A tyrosine in a loop of the target, bacterial elongation factor P, stood out at the modelled site, where both the heavy and light chains of an antibody Fv rested against it. All structures and outcomes described here were computed, and no affinity was measured.

Target sequence: MALANDLRKGMAIRYNKHPAIILEVQHRTPGNLRAFVQALIRYISTGKSAEVRFSSTEKVELVEITRQILEFSYTDYHGYHFLEPKTYETVSLQEDLVVSIKEYLTENLLVTVLKIEGSPVQIELPSSVNLKVIESPEGVRGDSTNNVLKPATLETGKVVHVPLFIKEGQAVKIDTRTGAYLGRAD

Starting Fv: VH: QVQLEQSGAEVKKPGSSVKVSCKASGPTDTKYYLSWVRQAPGQGLEWMGRIFIYTGATNYAQKFQGRVTFTADKSTATSYMELRSLKSEDTAVYYCARALGINSPGILEVWGLGTTVTVSS VL: DIVMTQSPLSLPVIPGEPASISCRSSQSLVNRQGLNYLDWYLQKPGQSPQLLIYLASKRASGVPDRFSGSGSGTDFTLTISRVEAEDVGVYYCLQQYNKFQLTFGGGTKLEIK

In silico complex, binder last:
């Protein structure tokens, strides 16, 4: 437990029984009113942000948050298996942590696992990943724009839209937040 | 548990085409890879290629490029392999096989019972 | 294409004795993490192939522990510690190192003397 007055950007708290990360903190001292702390928090489970207000003397539950960098290795009947890059120790994660990002997972991809009180709760991808195109139709060019896009299926099964000049077998760079094509990878 | 049900045996003449079906039954989604593998009489297994059911994206073995087409109908959970310009050496049992996962497209976990195609004049 | 060579072509065995089957690839199947992209399948008489071993050494679901895989790089071995009558059939290795051009070995027929 900590006083709200001691909260800082980057701390993790439990708010309404849910873990959240403090993105911004402002200490307010209005004229004839009691001081308060206004914080912008992001719920870890949903990624949604909220502005919350605390009395400066209000007690707030802090949570321990750690990050572990892992390298993707393989998947099988028992889950998704990663290696710690320095020790080569295997870290296995359950499908429910991976389901939203598994279409970006390729051999040797480095990810960051967010842990709360030692338990994995979220996987953070790099901002971009490189994936090979396994199928894309031949491009059809229109007259009206330079940037006509076509669908392409990548090696992980993900579908993205790419420029017409991208061919099967080429590696492309993909934005992991939007799914958008960022350019050739080779 | 997923099962793969294949269409019945076919007898074809040289120069014609054949279309073999593979229907998935049991609990399954559409985000999986299906491979096609053939086996000529007395011979080994030969990988023909695969299809990602969700998008219809295909990857054909080089030997079959231009002669084979894989398709999928998600509404009926049925996939198809069509081999054109048949020759006697295309006489074989044709298997469909489902991959273990989308990150494991080459590990062939579930197999159909096979479809015998005989090409004779 | 990656060429897969199996030996022996035929392997007669007495029940209860061990058996070993070799698979050699024309190029290395190991990645930077030490994973070997080599799988083993068994086709029993009159049946479809079934997965036995994946990633060189990992047993598929339901496969008895008398089956084991070993090897790395270009040389791989499937070992059956004590052959049972139900183990007869043709064993195939499959390389999936080239994710776009998978190739099987020629097969090894295991039979009871």
């Amino acid at each position: 437990m900590a006083l709200a007055n001691d909260l800082r950007k980057g701390m993790a708290i439990r708010y309404n029984k849910h873990p959240a990360i403090i993105l911004e903190v402002q200490h307010r001292t209005p004229g004839n009113l009691r001081a308060f702390v206004q914080a912008l928090i992001r719920y870890i489970s949903t990624g949604k942000s909220a502005e919350v207000r605390f009395s400066s003397t209000e007690k707030v539950e802090l949570v321990e948050i750690t990050r572990q960098i892992l390298e993707f290795s393989y998947t099988d009947y028992h889950g998704y298996h990663f290696l710690e890059p320095k020790t080569y120790e295997t870290v296995s994660l359950q499908e429910d942590l991976v389901v939203s990002i598994k279409e970006y997972l390729t051999e040797n991809l480095l990810v960051t696992v967010l842990k709360i009180e030692g338990s994995p709760v979220q996987i953070e991808l790099p901002s971009s990943v490189n994936l090979k195109v396994i199928e894309s139709p031949e491009g059809v060019r229109g007259d009206s724009t330079n940037n006509v896009l076509k669908p392409a299926t990548l090696e992980t099964g993900k579908v993205v839209h790419v420029p017409l000049f991208i061919k099967e077998g080429q590696a492309v760079k993909i934005d992991t937040r939007t799914g958008a094509y960022l350019g050739r990878a080779d | 548990q997923v099962q793969l049900e294949q269409s019945g045996a076919e007898v074809k003449k040289p120069g014609s085409s054949v279309k073999v079906s593979c229907k998935a039954s049991g609990p399954t989604d559409t985000k999986y890879y299906l491979s096609w593998v053939r086996q000529a009489p007395g011979q080994g297994l030969e990988w023909m290629g695969r299809i990602f059911i969700y998008t219809g994206a295909t990857n054909y073995a080089q030997k079959f490029q231009g002669r084979v087409t894989f398709t999928a109908d998600k509404s009926t959970a049925t996939s198809y392999m069509e081999l054109r310009s048949l020759k006697s050496e295309d006489t074989a049992v044709y298997y469909c096989a489902r991959a273990l996962g989308i990150n494991s497209p080459g590990i062939l976990e579930v197999w159909g019972l096979g479809t015998t195609v005989t090409v004779s004049s | 294409d990656i060429v897969m060579t199996q030996s022996p072509l035929s392997l007669p065995v007495i029940p209860g004795e061990p058996a070993s089957i070799s698979c050699r690839s024309s190029q290395s199947l190991v990645n930077r993490q030490g994973l070997n992209y080599l799988d083993w399948y068994l086709q029993k008489p009159g049946q479809s192939p079934q997965l036995l071993i994946y990633l060189a050494s990992k047993r598929a679901s339901g496969v008895p522990d008398r089956f084991s895989g070993s090897g790395s790089g270009t040389d791989f071995t499937l070992t059956i510690s004590r052959v049972e009558a139900e183990d007869v059939g043709v064993y195939y290795c499959l390389q999936q190192y080239n994710k776009f051009q998978l190739t099987f070995g020629g097969g090894t027929k295991l039979e009871i003397k």

Residues were numbered sequentially along each chain, making that tyrosine target Tyr77. Each variant was built on the best design so far and compared with it.

Heavy Thr58→Ile + light Lys58→Ile came out far behind in the prediction. Heavy Thr58 had hydrogen-bonded through its backbone to target Glu135, while light Lys58 had lain against target Tyr74 and hydrogen-bonded to it. Isoleucine cannot replace the lysine's polar tip, a possible cause, but the variant had no reliable pose and neither mutation was tested alone.

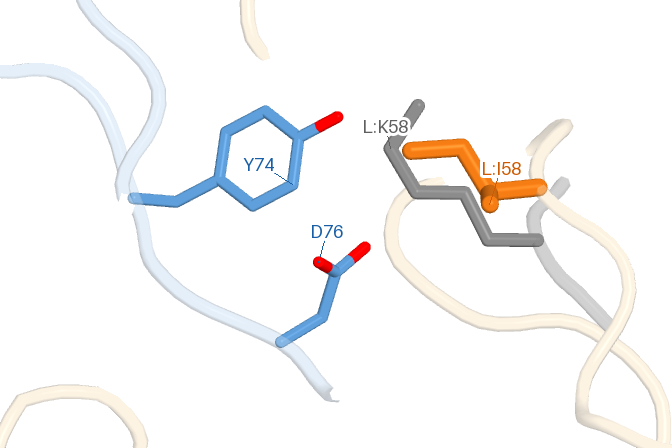
Light Lys58→Ile beside target Tyr74 and Asp76, with the old side chain gray, the new one orange and target residues blue. Dashes in these pictures mark polar contacts in a single prediction; only those that persist from model to model count as bonds in the text.

Heavy Lys31→Arg + heavy Gly56→Ile decreased predicted affinity. Arginine preserved the salt bridge to target Glu103, and isoleucine, like glycine, only grazed target Glu135. Neighbouring heavy Ala57, however, lost its packing against target Ile134 and its backbone hydrogen bond to Glu135, suggesting that CDR-H2 accommodated a branched residue poorly in place of flexible glycine.

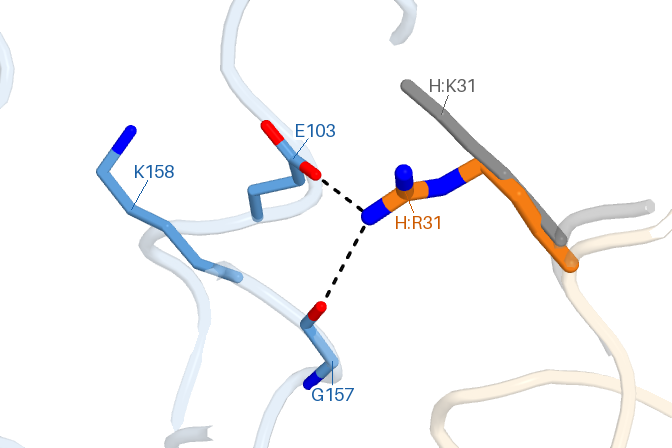
Heavy Lys31→Arg with target Glu103, Gly157 and Lys158.

Heavy Leu100→Ile left predicted affinity essentially unchanged and was not retained. Both isomers rested against target Asp76 and Tyr77, so this CDR-H3 contact appeared indifferent to where the side chain branched.

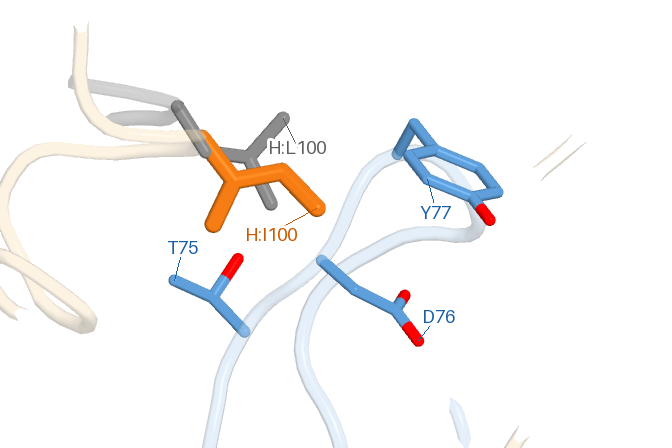
Heavy Leu100→Ile near target Thr75, Asp76 and Tyr77.

Heavy Gly56→Asn + heavy Thr58→Lys underperformed in silico. Asparagine remained at the fringe of target Glu135. Lysine formed no salt bridge with that glutamate despite its complementary charge, and the backbone hydrogen bond from heavy position 58 disappeared. The shape of CDR-H2 may have mattered more here than added charge.

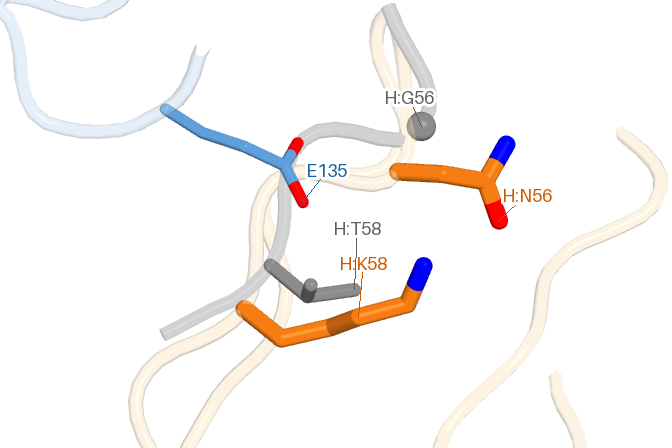
Heavy Gly56→Asn + heavy Thr58→Lys beside target Glu135.

With light Arg32→Tyr + light Tyr37→Ala, predicted affinity fell sharply, and the Fv could not be placed with confidence. These CDR-L1 residues had only brushed target Asn108 and Glu107, respectively, so their direct contacts did not explain the size of the drop.

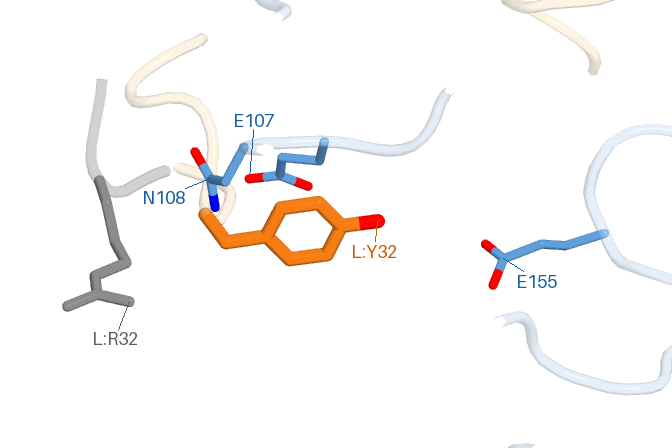
Light Arg32→Tyr, overlaid on the earlier design's pose, with target Glu107, Asn108 and Glu155.

Heavy Ser104→Leu + light Tyr54→Glu was expected to hurt binding severely. The serine had hydrogen-bonded to the backbone of target Thr75. The framework tyrosine had covered target Asp76 and Tyr77 and hydrogen-bonded to the aspartate. Glutamate would remove that aromatic surface and bring like charges together, although no dependable pose emerged to support this reading, and the leucine may also have contributed.

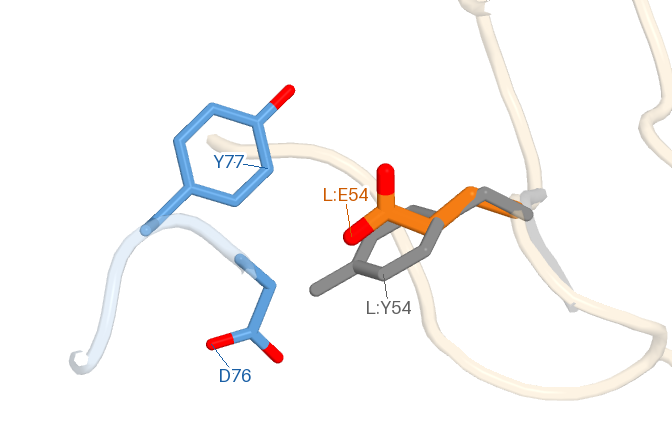
Light Tyr54→Glu, overlaid on the earlier design's pose, with target Asp76 and Tyr77.

Heavy Tyr33→Phe increased predicted affinity and became the best design so far. The CDR-H1 tyrosine had hydrogen-bonded to the backbone of target Glu155, whereas phenylalanine packed against target Thr156. Heavy Ile102 also gained contact with target Glu103, while heavy Thr55 lost target Val159 and heavy Ala57 lost its backbone bond to target Glu135. Removing the hydroxyl probably let the ring settle into packing that outweighed these losses.

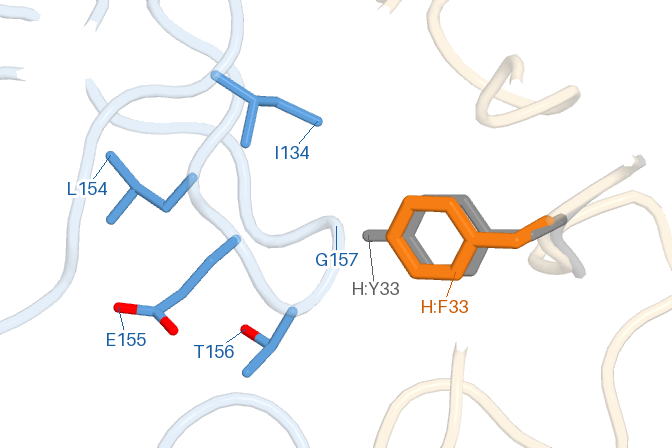
Heavy Tyr33→Phe among target Ile134, Glu155, Thr156 and Gly157.

Light Arg32→Asn underperformed by a wide margin in silico. In the design carrying heavy Phe33, this arginine formed a salt bridge with target Glu71 and leaned on target Asn108. The variant gave no trustworthy pose, plausibly because asparagine lacks both the charge and the reach for those contacts.

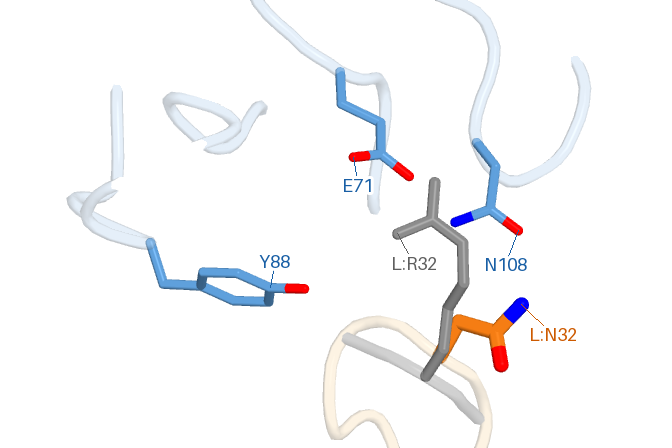
Light Arg32→Asn, overlaid on the earlier design's pose, with target Glu71, Tyr88 and Asn108.

Heavy Phe33→Trp + heavy Asn103→Thr greatly decreased predicted affinity. The larger ring met target Ile134 instead of Thr156. Threonine touched target Phe72 and hydrogen-bonded to Thr75, but gave up the asparagine's bonds to the backbone of target Lys102 and Leu105. Heavy Lys31 and Ile102 also lost their interactions with target Glu103, and heavy Thr55 its bond to target Thr153, suggesting that one or both mutations had displaced the heavy loops.

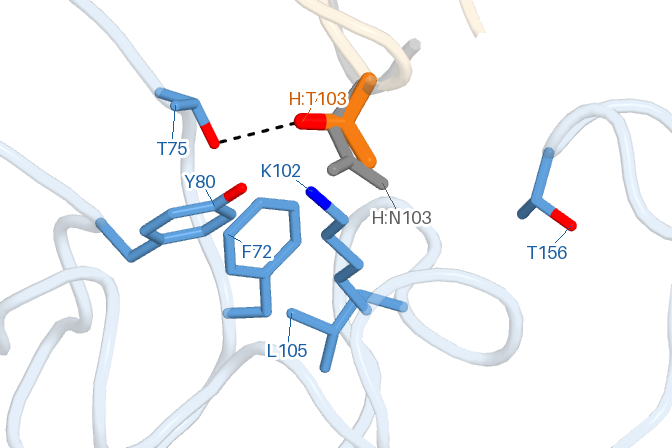
Heavy Asn103→Thr with target Phe72, Thr75, Lys102 and Leu105.

Heavy Ser104→Val + light Tyr37→Phe came out ahead in the prediction, and both mutations were carried forward. The serine by then made only marginal contact with target Thr75, whereas valine packed against it, plausibly suiting the threonine's methyl group. Light position 37 stayed peripheral, near target Glu107, and light Gln33 lost a hydrogen bond to target Glu71. The valine offered the more visible explanation, but neither mutation's share was isolated.

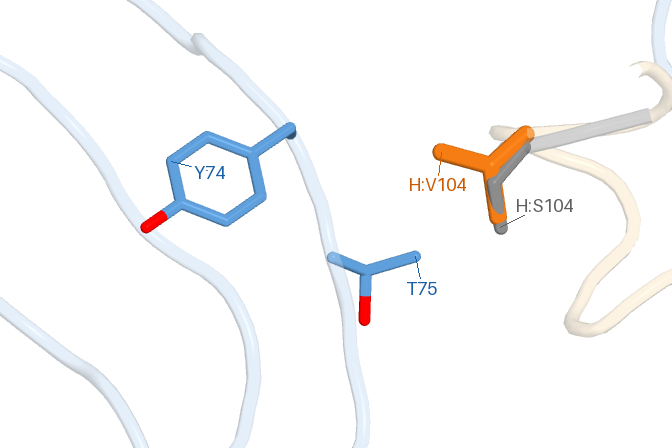
Heavy Ser104→Val beside target Tyr74 and Thr75.

For heavy Phe52→His + light Ala60→Gln, the decrease in predicted affinity was large, and the pose was uncertain. The phenylalanine had lain over target Gly157, where the absence of a side chain lets a ring approach closely, and the alanine had sat against target Tyr77. Greater polarity at either site, or glutamine's bulk, could have spoiled the fit.

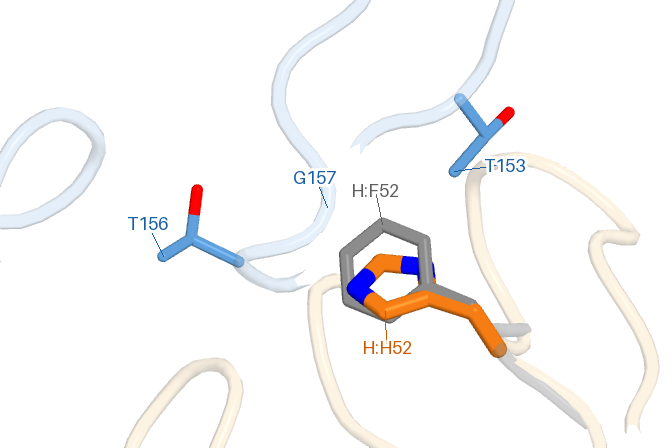
Heavy Phe52→His, overlaid on the earlier design's pose, with target Thr153, Thr156 and Gly157.

Heavy Thr55→Tyr + heavy Ala57→Arg fell far behind in the prediction. Tyrosine exchanged a hydrogen bond to target Thr153 for one to Glu103 and lay along target Gly157 to Val159. Arginine formed a salt bridge with target Glu135 but lacked the alanine's contact with target Ile134. Meanwhile, heavy Thr58 lost its hydrogen bonds to Glu135, and heavy Ile102 left target Thr156. The large side chains apparently gained their contacts at the expense of a closely seated CDR-H2.

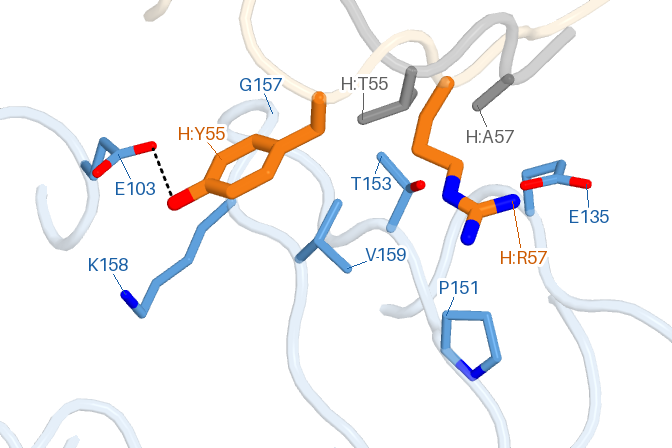
Heavy Thr55→Tyr + heavy Ala57→Arg with target Glu103, Glu135, Thr153 and Val159.

Heavy Gly106→Leu made no appreciable difference in silico and was set aside. Neither residue contacted the target consistently. Elsewhere, heavy Val104 traded packing for a backbone hydrogen bond with target Thr75, heavy Ile107 reached target Tyr77, and light Lys99 formed a salt bridge with target Glu155, all without a net predicted benefit.

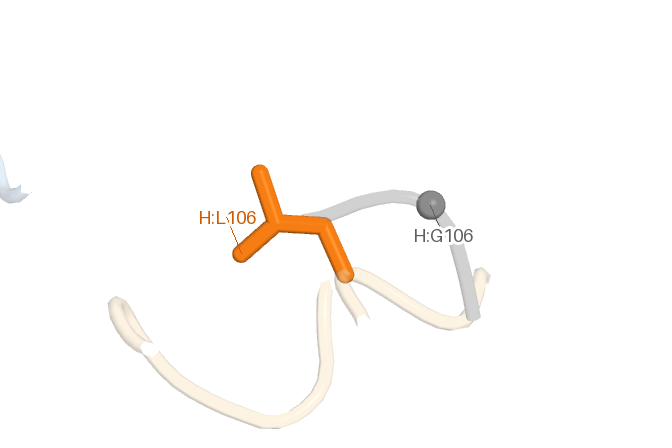
Heavy Gly106→Leu, with no target residue near enough to be drawn.

Heavy Asn103→Met + heavy Glu109→Leu was expected to hurt substantially. Methionine packed among target Phe72, Thr75 and Leu105 but could not reproduce the amide's hydrogen bonds to the target backbone. Leucine largely gave up the glutamate's contact with target Tyr77, and other losses included the packing of heavy Phe33 against target Thr156. As with the threonine variant, losing those backbone bonds was a plausible cause, though heavy Asn103 was never mutated alone.

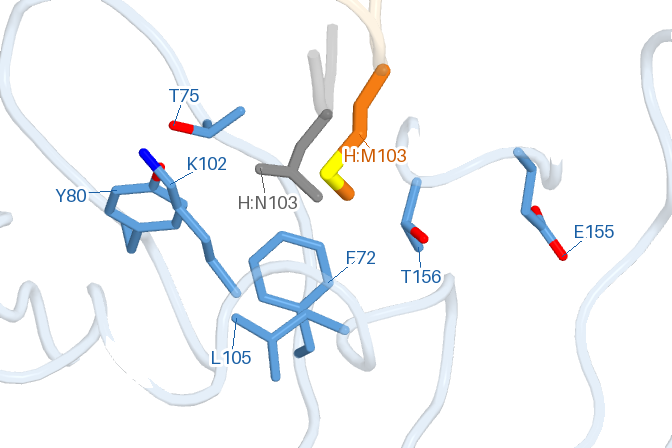
Heavy Asn103→Met among target Phe72, Thr75, Lys102 and Leu105.

The best design overall carried heavy Tyr33→Phe + heavy Ser104→Val + light Tyr37→Phe. It far outperformed the starting Fv in silico, with a confidently modelled interface.

Final Fv: VH: QVQLEQSGAEVKKPGSSVKVSCKASGPTDTKYFLSWVRQAPGQGLEWMGRIFIYTGATNYAQKFQGRVTFTADKSTATSYMELRSLKSEDTAVYYCARALGINVPGILEVWGLGTTVTVSS VL: DIVMTQSPLSLPVIPGEPASISCRSSQSLVNRQGLNFLDWYLQKPGQSPQLLIYLASKRASGVPDRFSGSGSGTDFTLTISRVEAEDVGVYYCLQQYNKFQLTFGGGTKLEIK

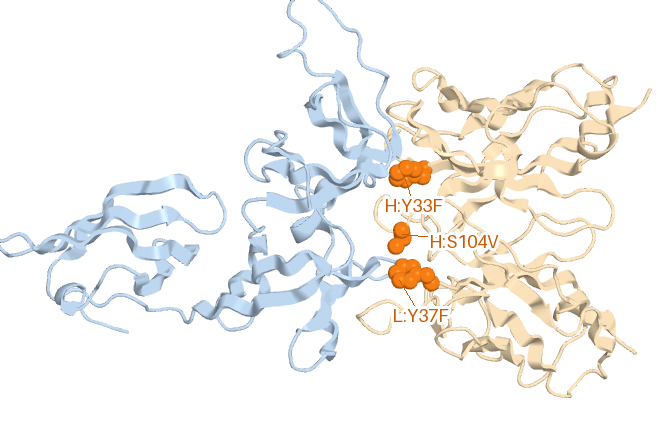
The whole final complex, with the target pale blue, the Fv pale orange and side chains differing from the start as orange spheres.

The predictions favored moderately sized nonpolar side chains against the target's threonines: phenylalanine at heavy 33 against target Thr156 and Ile134, and valine at heavy 104 against target Thr75, the latter tested only alongside light Phe37. Among polar contacts, the clearest support was for light Arg32 opposite target Glu71. Paired mutations also suggested keeping the amide of heavy Asn103 against the target backbone, light Lys58 on target Tyr74, and aromatic rings at light 54 and heavy 52, over target Asp76 and Gly157 respectively. A basic residue at heavy 31 paired with target Glu103, and target Tyr77 accepted either leucine or isoleucine at heavy 100. The predictions disfavored enlarging the small residues at heavy 55 to 58, placing an acid beside target Asp76, and trading hydrogen bonds to the backbone of target Lys102 and Leu105 for other contacts.